User: The target is a putative pre-16S rRNA nuclease from a Gammaproteobacteria bacterium, possibly just one domain of it. Target sequence: MSAPAPRTVLAFDYGLRRIGVAVGNTLTGTAEPLLTLAAQDGEPDWPALSRCISQWQPAVVVVGVPYNEGGKSDRLALAAQGFAARLGERYSFEVHLVDERLSSRAAESDLRERRQSGAKTRRVRRGEVDREAARLLLLQWLRAAPAGRPG
The binder is a nanobody of 122 residues, numbered straight along the chain. Starting sequence: QVQLVESGGGSVQPGESLRLSCQASGRISSMNRLAWYRQAPGKQRELVARIESGGSTDYGDSAWGRFTISRDNTRNTVYLQMTSLNVEDTAVYYCNGYRIVPGVPPYLRFYWGRGTQVTVSS
What does the site look like?

Advisor: It combines two helical stretches of the target, Gln81 to Glu89 and Gln140 to Ala144, with a strand from Glu94 to Val98. Alanines, Val95 and Leu97 offer greasy surface, Trp141 an aromatic one, and Glu89 a negative charge. Most of the binder's contacts come from CDR3: Tyr98, Ile100 and Phe110 pack on the helix or strand, Pro105 meets Trp141, and Pro106 and Leu108 pair backbone to backbone with Leu97 and Val95. From the framework, Tyr37 hydrogen-bonds to Glu89. All of this, including every effect on binding discussed below, is estimated from modelled structures and has not been tested by experiment.

User: Start in CDR1. Arg33 only grazes the target's Ala85 and Glu89. Does Arg33 to Phe favour or disfavour binding?

Advisor: It is predicted to disfavour binding, so the starting design remains the incumbent. The model can't place Phe33 reliably. One possible reason is that a bulky, uncharged ring suits the spot beside Glu89 poorly.

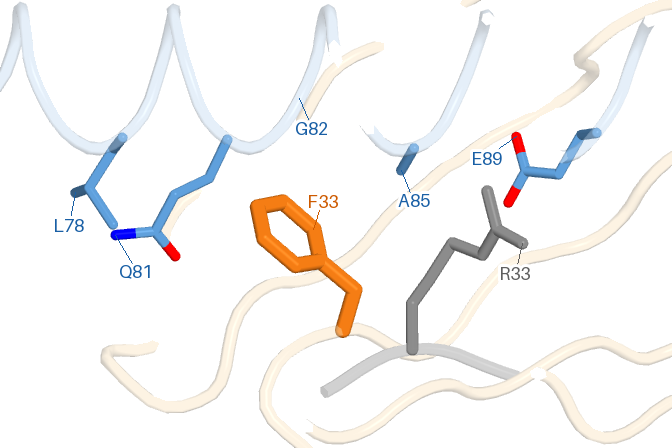
Arg33 to Phe, with the old side chain in gray, the new one in orange and target residues Leu78, Gln81, Gly82, Ala85 and Glu89 in blue. These views use one predicted model apiece and draw its polar contacts as dashes; the text goes by what most predictions agree on, which may be fewer bonds.

User: The next candidate has two mutations, Arg33 to Ser and, in CDR3, Arg109 to Lys. Arg109 has no steady contact with the target. Does the pair do anything to binding at all?

Advisor: Yes, the prediction is that it strengthens it, and both mutations join the incumbent. Yet neither Ser33 nor Lys109 holds a steady target contact, so the contacts don't explain the gain or show which mutation matters.

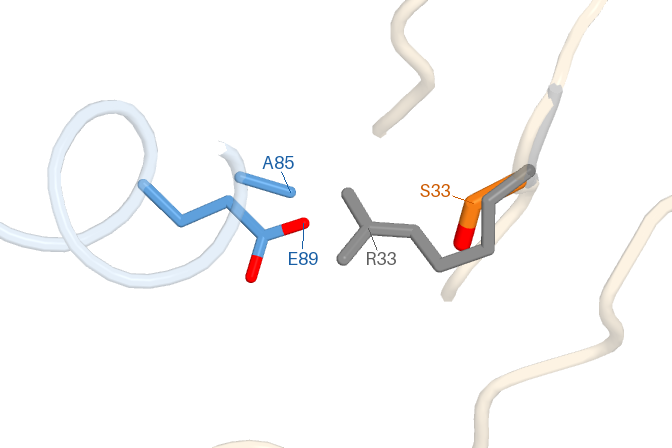
Arg33 to Ser, near target residues Ala85 and Glu89.

User: Now Asn96 to Phe with Phe110 to Val, both in CDR3. Asn96 just brushes Glu89, while Phe110 packs on the target's Ala85, Gly88, Glu89 and Val95. Gain, loss or no change?

Advisor: A large loss, by prediction, and the incumbent stands. Neither new side chain gets a dependable position. Val110 is smaller than Phe and probably fills less of that surface, but Phe96 may share the blame.

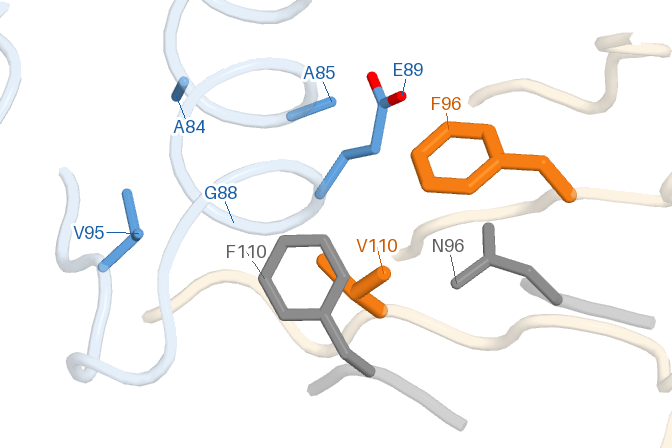
Asn96 to Phe and Phe110 to Val, near target residues Ala84, Ala85, Gly88, Glu89 and Val95.

User: Take Tyr107 to Gln alone. Tyr107 lies against the target's His96. Does the swap favour or disfavour binding?

Advisor: It is expected to disfavour binding, so Tyr107 stays. Gln107 still packs on His96, which means the listed contacts don't account for the drop.

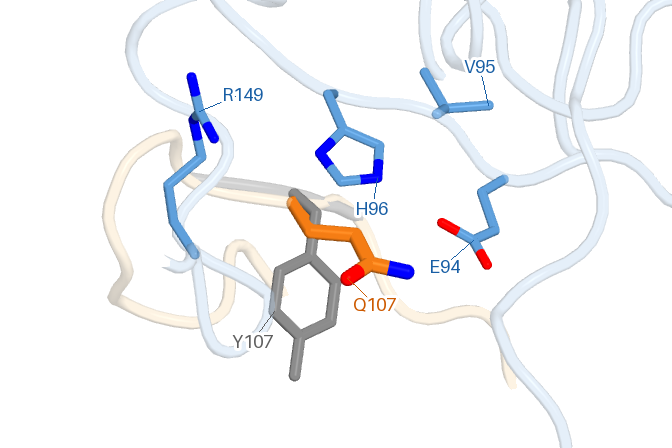
Tyr107 to Gln, near target residues Glu94, Val95, His96 and Arg149.

User: What about Asn96 to Arg together with Tyr107 to Asp? The old residues are the ones that brush Glu89 and pack on His96. Does this do anything to binding at all?

Advisor: Yes, it weakens it in the prediction, and the incumbent is unchanged. Neither replacement is placed with confidence. Asp107 is short and charged, so it probably can't replace the tyrosine's broad packing, though Arg96 could also contribute to the loss.

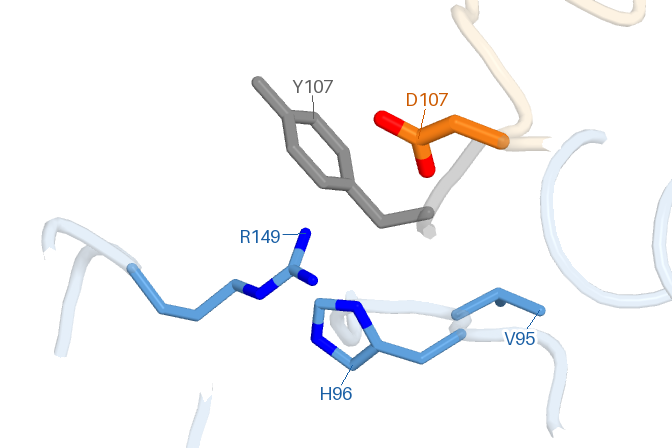
Tyr107 to Asp, near target residues Val95, His96 and Arg149.

User: Next is Tyr98 to Gly, a single mutation in CDR3. Tyr98 packs on the target's Ala85. Gain, loss or no change?

Advisor: Loss, and a large one as modelled; Tyr98 is kept. Glycine has no side chain to cover Ala85, which likely explains much of it, and the model offers no reliable pose for the new residue.

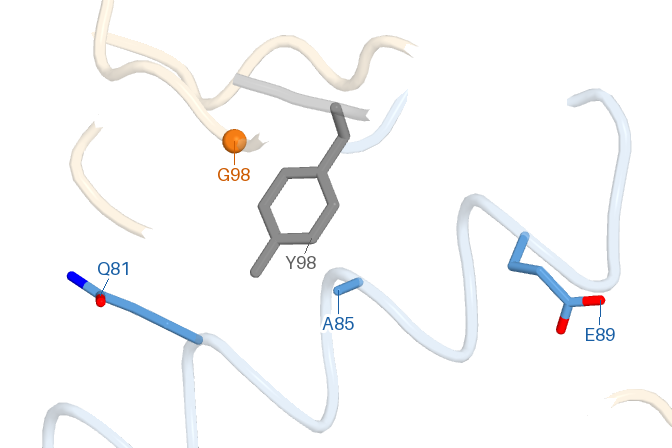
Tyr98 to Gly, near target residues Gln81, Ala85 and Glu89.

User: The following candidate pairs Ile100 to Lys with Phe110 to Ile. Ile100 packs on the target's Gln81 and Leu97, and Phe110 covers Ala85, Gly88, Glu89 and Val95. Is binding favoured or disfavoured?

Advisor: Strongly disfavoured, according to the prediction, so neither mutation is carried forward. Both new side chains lack a trustworthy position. A charged lysine is a poor match for greasy Leu97, and Ile110 gives up an aromatic ring; the two effects can't be separated here.

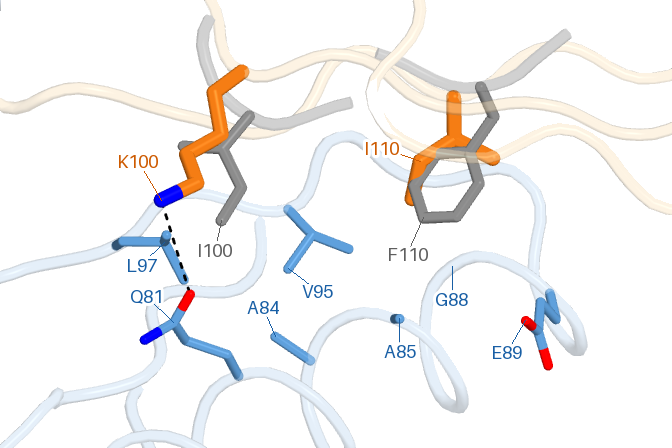
Ile100 to Lys and Phe110 to Ile, near target residues Gln81, Ala84, Ala85, Gly88, Glu89, Val95 and Leu97.

User: Try Tyr98 to Asn with Tyr107 to Gln, giving up the tyrosines that pack on Ala85 and His96. Does that do anything to binding at all?

Advisor: Yes, it is predicted to weaken it, and the incumbent keeps both tyrosines. Neither new residue settles into a confident pose. Asn98 is smaller and more polar, so it probably covers Ala85 less well, but the Gln107 change came with it.

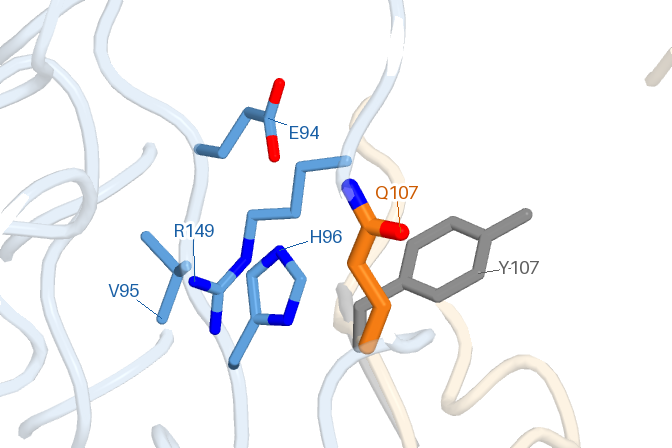
Tyr107 to Gln, near target residues Glu94, Val95, His96 and Arg149.

User: Pro105 to His, then, at the CDR3 tip. Pro105 packs on the target's Trp141 and Ala145. Gain, loss or no change?

Advisor: Gain, by prediction, and His105 enters the incumbent. Its side chain hydrogen-bonds to the backbone of Trp141 and packs on Trp141 and Ala144. An aromatic ring that can also hydrogen-bond plausibly suits this spot better than proline.

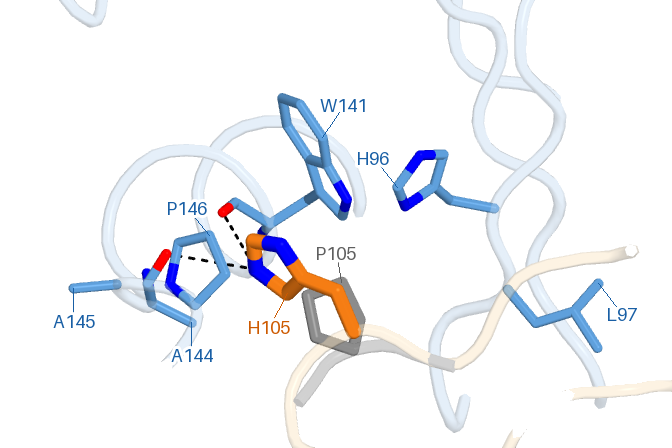
Pro105 to His, near target residues His96, Leu97, Trp141, Ala144, Ala145 and Pro146.

User: Back in CDR1, Asn32 has no steady contact with the target. Does Asn32 to Lys favour or disfavour binding?

Advisor: Neither, as far as the prediction can tell, so Asn32 stays. Lys32 only skims the target's Gln81, and so slight a contact would be expected to matter little.

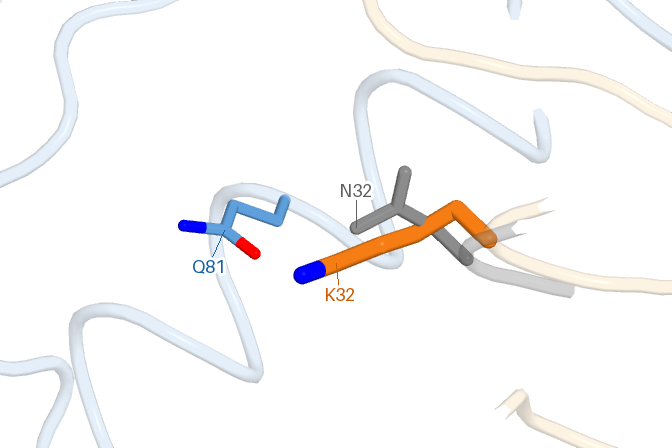
Asn32 to Lys, near target residue Gln81.

User: Now Val104 to Leu with Tyr107 to Gln. Val104 packs on the target's Ala144 and Tyr107 on His96. Does the pair do anything to binding at all?

Advisor: Yes, it is predicted to strengthen it, and both mutations are carried forward. Leu104 only just reaches Ala144, and Gln107 still packs on His96. Nearby, His105 gains Val98 and Gln140 but loses its hydrogen bond to Trp141, Pro106 now packs on Leu97, and the binder's Trp112 leaves Glu89. The wider tip packing may help. Gln107 alone was predicted to be worse in an earlier incumbent, but Leu104 has not been tried alone, so the credit stays shared.

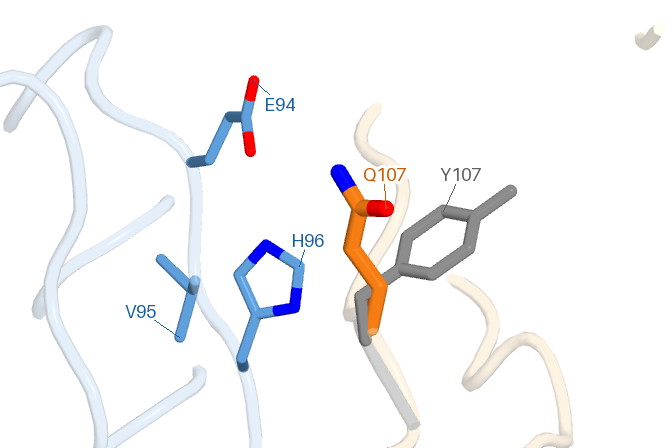
Tyr107 to Gln, near target residues Glu94, Val95 and His96.

User: Next come Tyr98 to Val and Leu104 to Asp. Tyr98 packs on Ala85, and Leu104 grazes Ala144. Gain, loss or no change?

Advisor: A large loss in the prediction; the incumbent holds. Neither new side chain is confidently placed. Val98 lacks the tyrosine's ring and reach, and Asp104 puts a charge near an alanine, so either could be at fault.

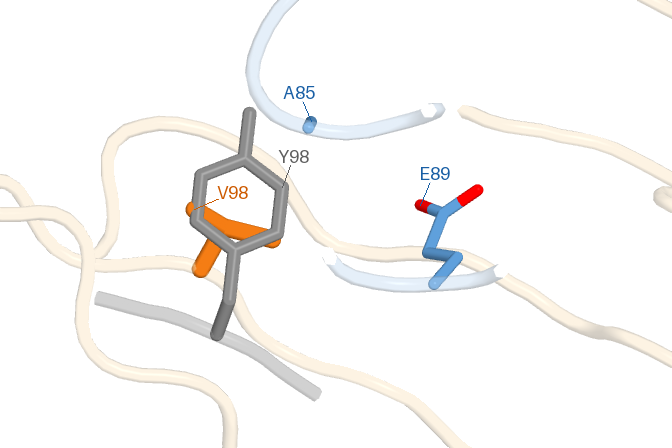
Tyr98 to Val, near target residues Ala85 and Glu89.

User: Consider Pro106 to Tyr. Pro106 packs on the target's Leu97 and shares a backbone hydrogen bond with it. Does the mutation favour or disfavour binding?

Advisor: It is predicted to disfavour binding, so Pro106 remains. Tyr106 keeps the backbone bond but loses the packing on Leu97. His105 gives up Val98 and Gln140 while regaining a hydrogen bond to Trp141; Leu104 picks up Ala145, and Trp112 picks up Glu89. The lost packing probably outweighs those gains.

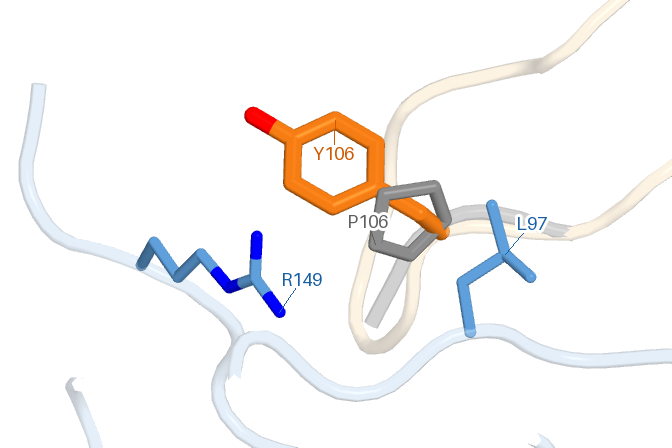
Pro106 to Tyr, near target residues Leu97 and Arg149.

User: Gly103 to Ala is a small step in CDR3, where Gly103 has no steady target contact. Does it do anything to binding at all?

Advisor: Not really; the prediction is neutral, and Gly103 stays. Ala103 makes no steady contact either, which fits the lack of effect.

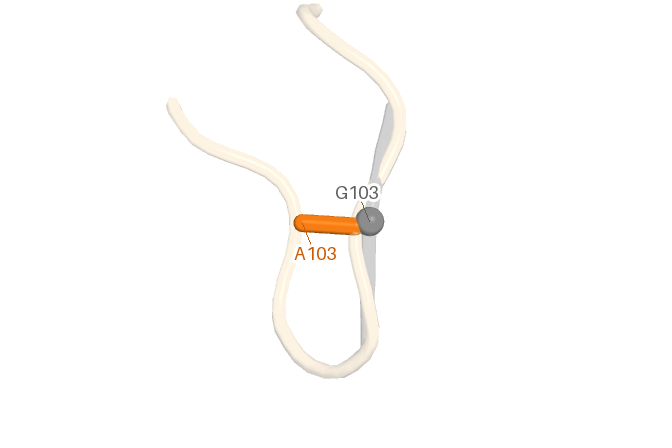
Gly103 to Ala, with no target residue close enough to be drawn.

User: Tyr98 to Phe joins Gln107 to Asn in the next candidate. The old residues pack on Ala85 and His96. Gain, loss or no change?

Advisor: Loss, predicted to be large, and the incumbent is kept. No confident pose emerges for Phe98 or Asn107. Phe98 keeps the ring but drops the hydroxyl, while Asn107 is shorter than glutamine; the pairing hides which matters more.

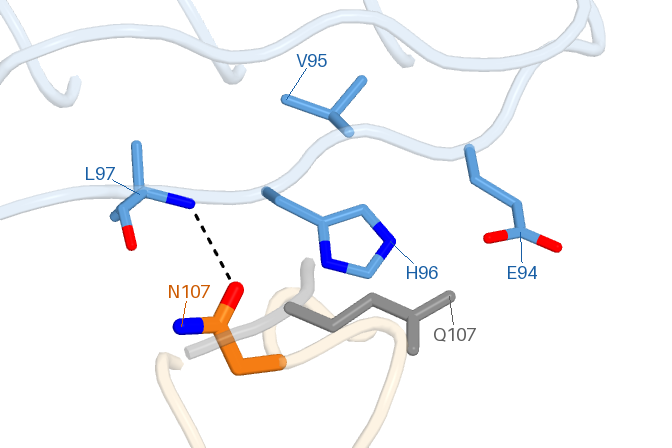
Gln107 to Asn, near target residues Glu94, Val95, His96 and Leu97.

User: Ile100 to Val is gentler. In the incumbent, Ile100 packs on the target's Leu97. Does the mutation favour or disfavour binding?

Advisor: It does neither, by prediction, and Ile100 stays. Val100 loses steady contact with the target, Phe110 no longer packs on Val95, and Arg50 sits near the like-charged Arg86. Those changes look unfavourable, so the contacts don't explain the neutral result.

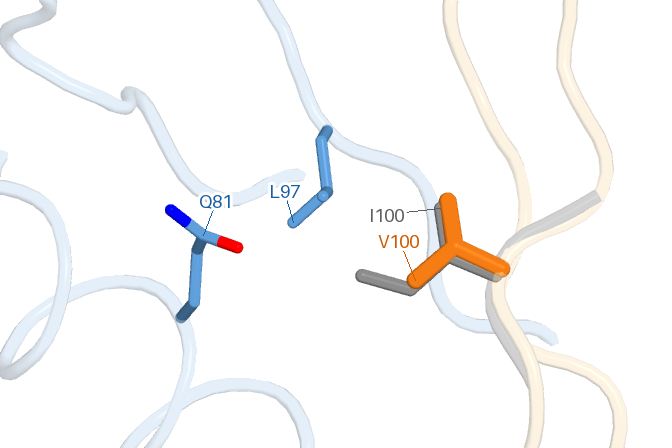
Ile100 to Val, near target residues Gln81 and Leu97.

User: What of His105 to Phe with Gln107 to Phe? His105 packs on the target's Val98, Gln140, Trp141 and Ala144, and Gln107 on His96. Does this do anything to binding at all?

Advisor: Yes, the prediction has it weakening, so His105 and Gln107 remain. Both phenylalanines keep their predecessors' contacts, and Trp112 even gains Glu89. The contact list therefore doesn't explain the loss, though the polarity given up at both positions may count.

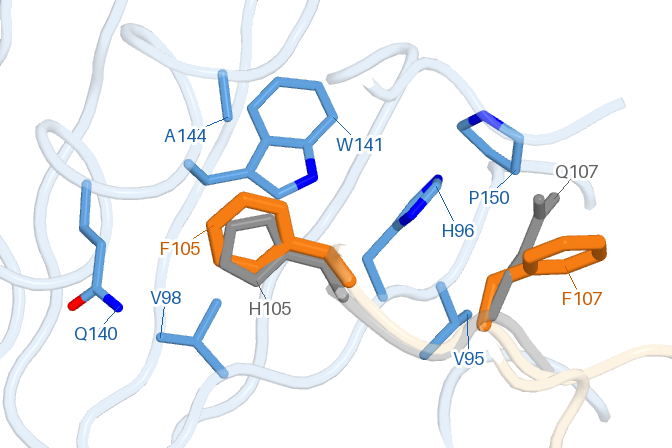
His105 to Phe and Gln107 to Phe, near target residues Val95, His96, Val98, Gln140, Trp141, Ala144 and Pro150.

User: And Leu108 to Ile? Leu108 packs on the target's Ala84, Ala85, Val95 and Leu97, and pairs with Val95 through its backbone. Gain, loss or no change?

Advisor: Loss, a large one by prediction, and Leu108 is retained. Ile108 keeps the backbone pairing and most of the packing but loses Ala85. The two side chains are equally greasy, so their different shape is the likely cause.

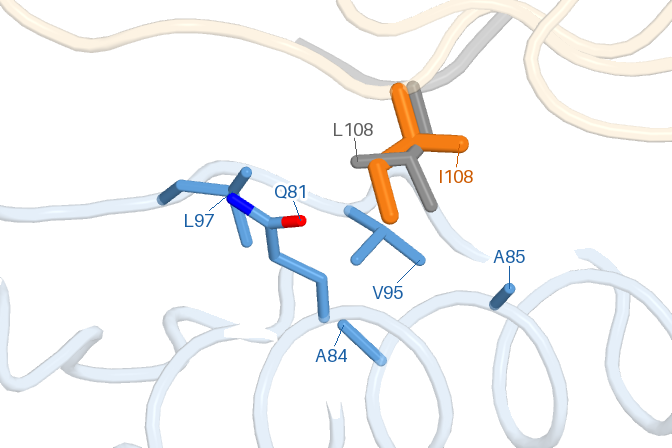
Leu108 to Ile, near target residues Gln81, Ala84, Ala85, Val95 and Leu97.

User: So which design comes out on top?

Advisor: The incumbent that carries Ser33, Leu104, His105, Gln107 and Lys109. It is predicted to bind far better than the start, with moderate confidence in the modelled interface, where Arg50 now forms a salt bridge with Glu89. Final sequence: QVQLVESGGGSVQPGESLRLSCQASGRISSMNSLAWYRQAPGKQRELVARIESGGSTDYGDSAWGRFTISRDNTRNTVYLQMTSLNVEDTAVYYCNGYRIVPGLHPQLKFYWGRGTQVTVSS

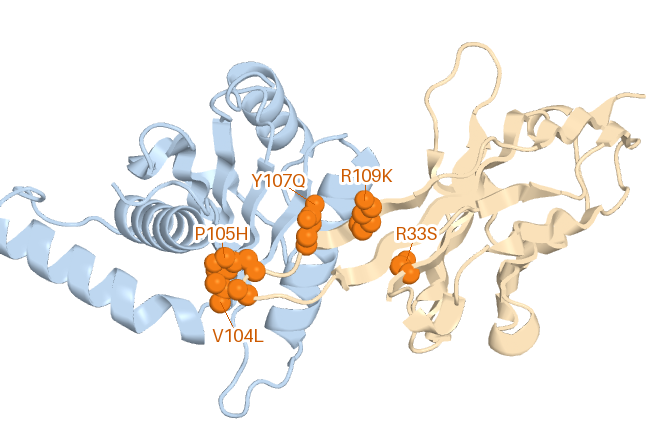
The whole final complex, with the target in pale blue, the binder in pale orange and the side chains that differ from the start as orange spheres.

User: What does this target want from a binder?

Advisor: The predictions favor a CDR3 that lays greasy and aromatic side chains over the helix and strand. Position 98 wants tyrosine: glycine alone costs a lot, and asparagine, valine and phenylalanine all fare badly, though each came with a second mutation. Position 108 wants leucine, as even isoleucine is costly. Position 110 seems to want phenylalanine, but valine and isoleucine were tried only in pairs.

At the tip, proline suits 106 better than tyrosine, and histidine suits 105 better than proline; phenylalanine there is doubtful, having been tested only alongside another change. Position 107 depends on its surroundings: glutamine loses alone but belongs to a winning pair with Leu104. Position 100 tolerates valine, while lysine there is suspect. Phenylalanine is best avoided at 33, and positions 32 and 103 appear to matter little.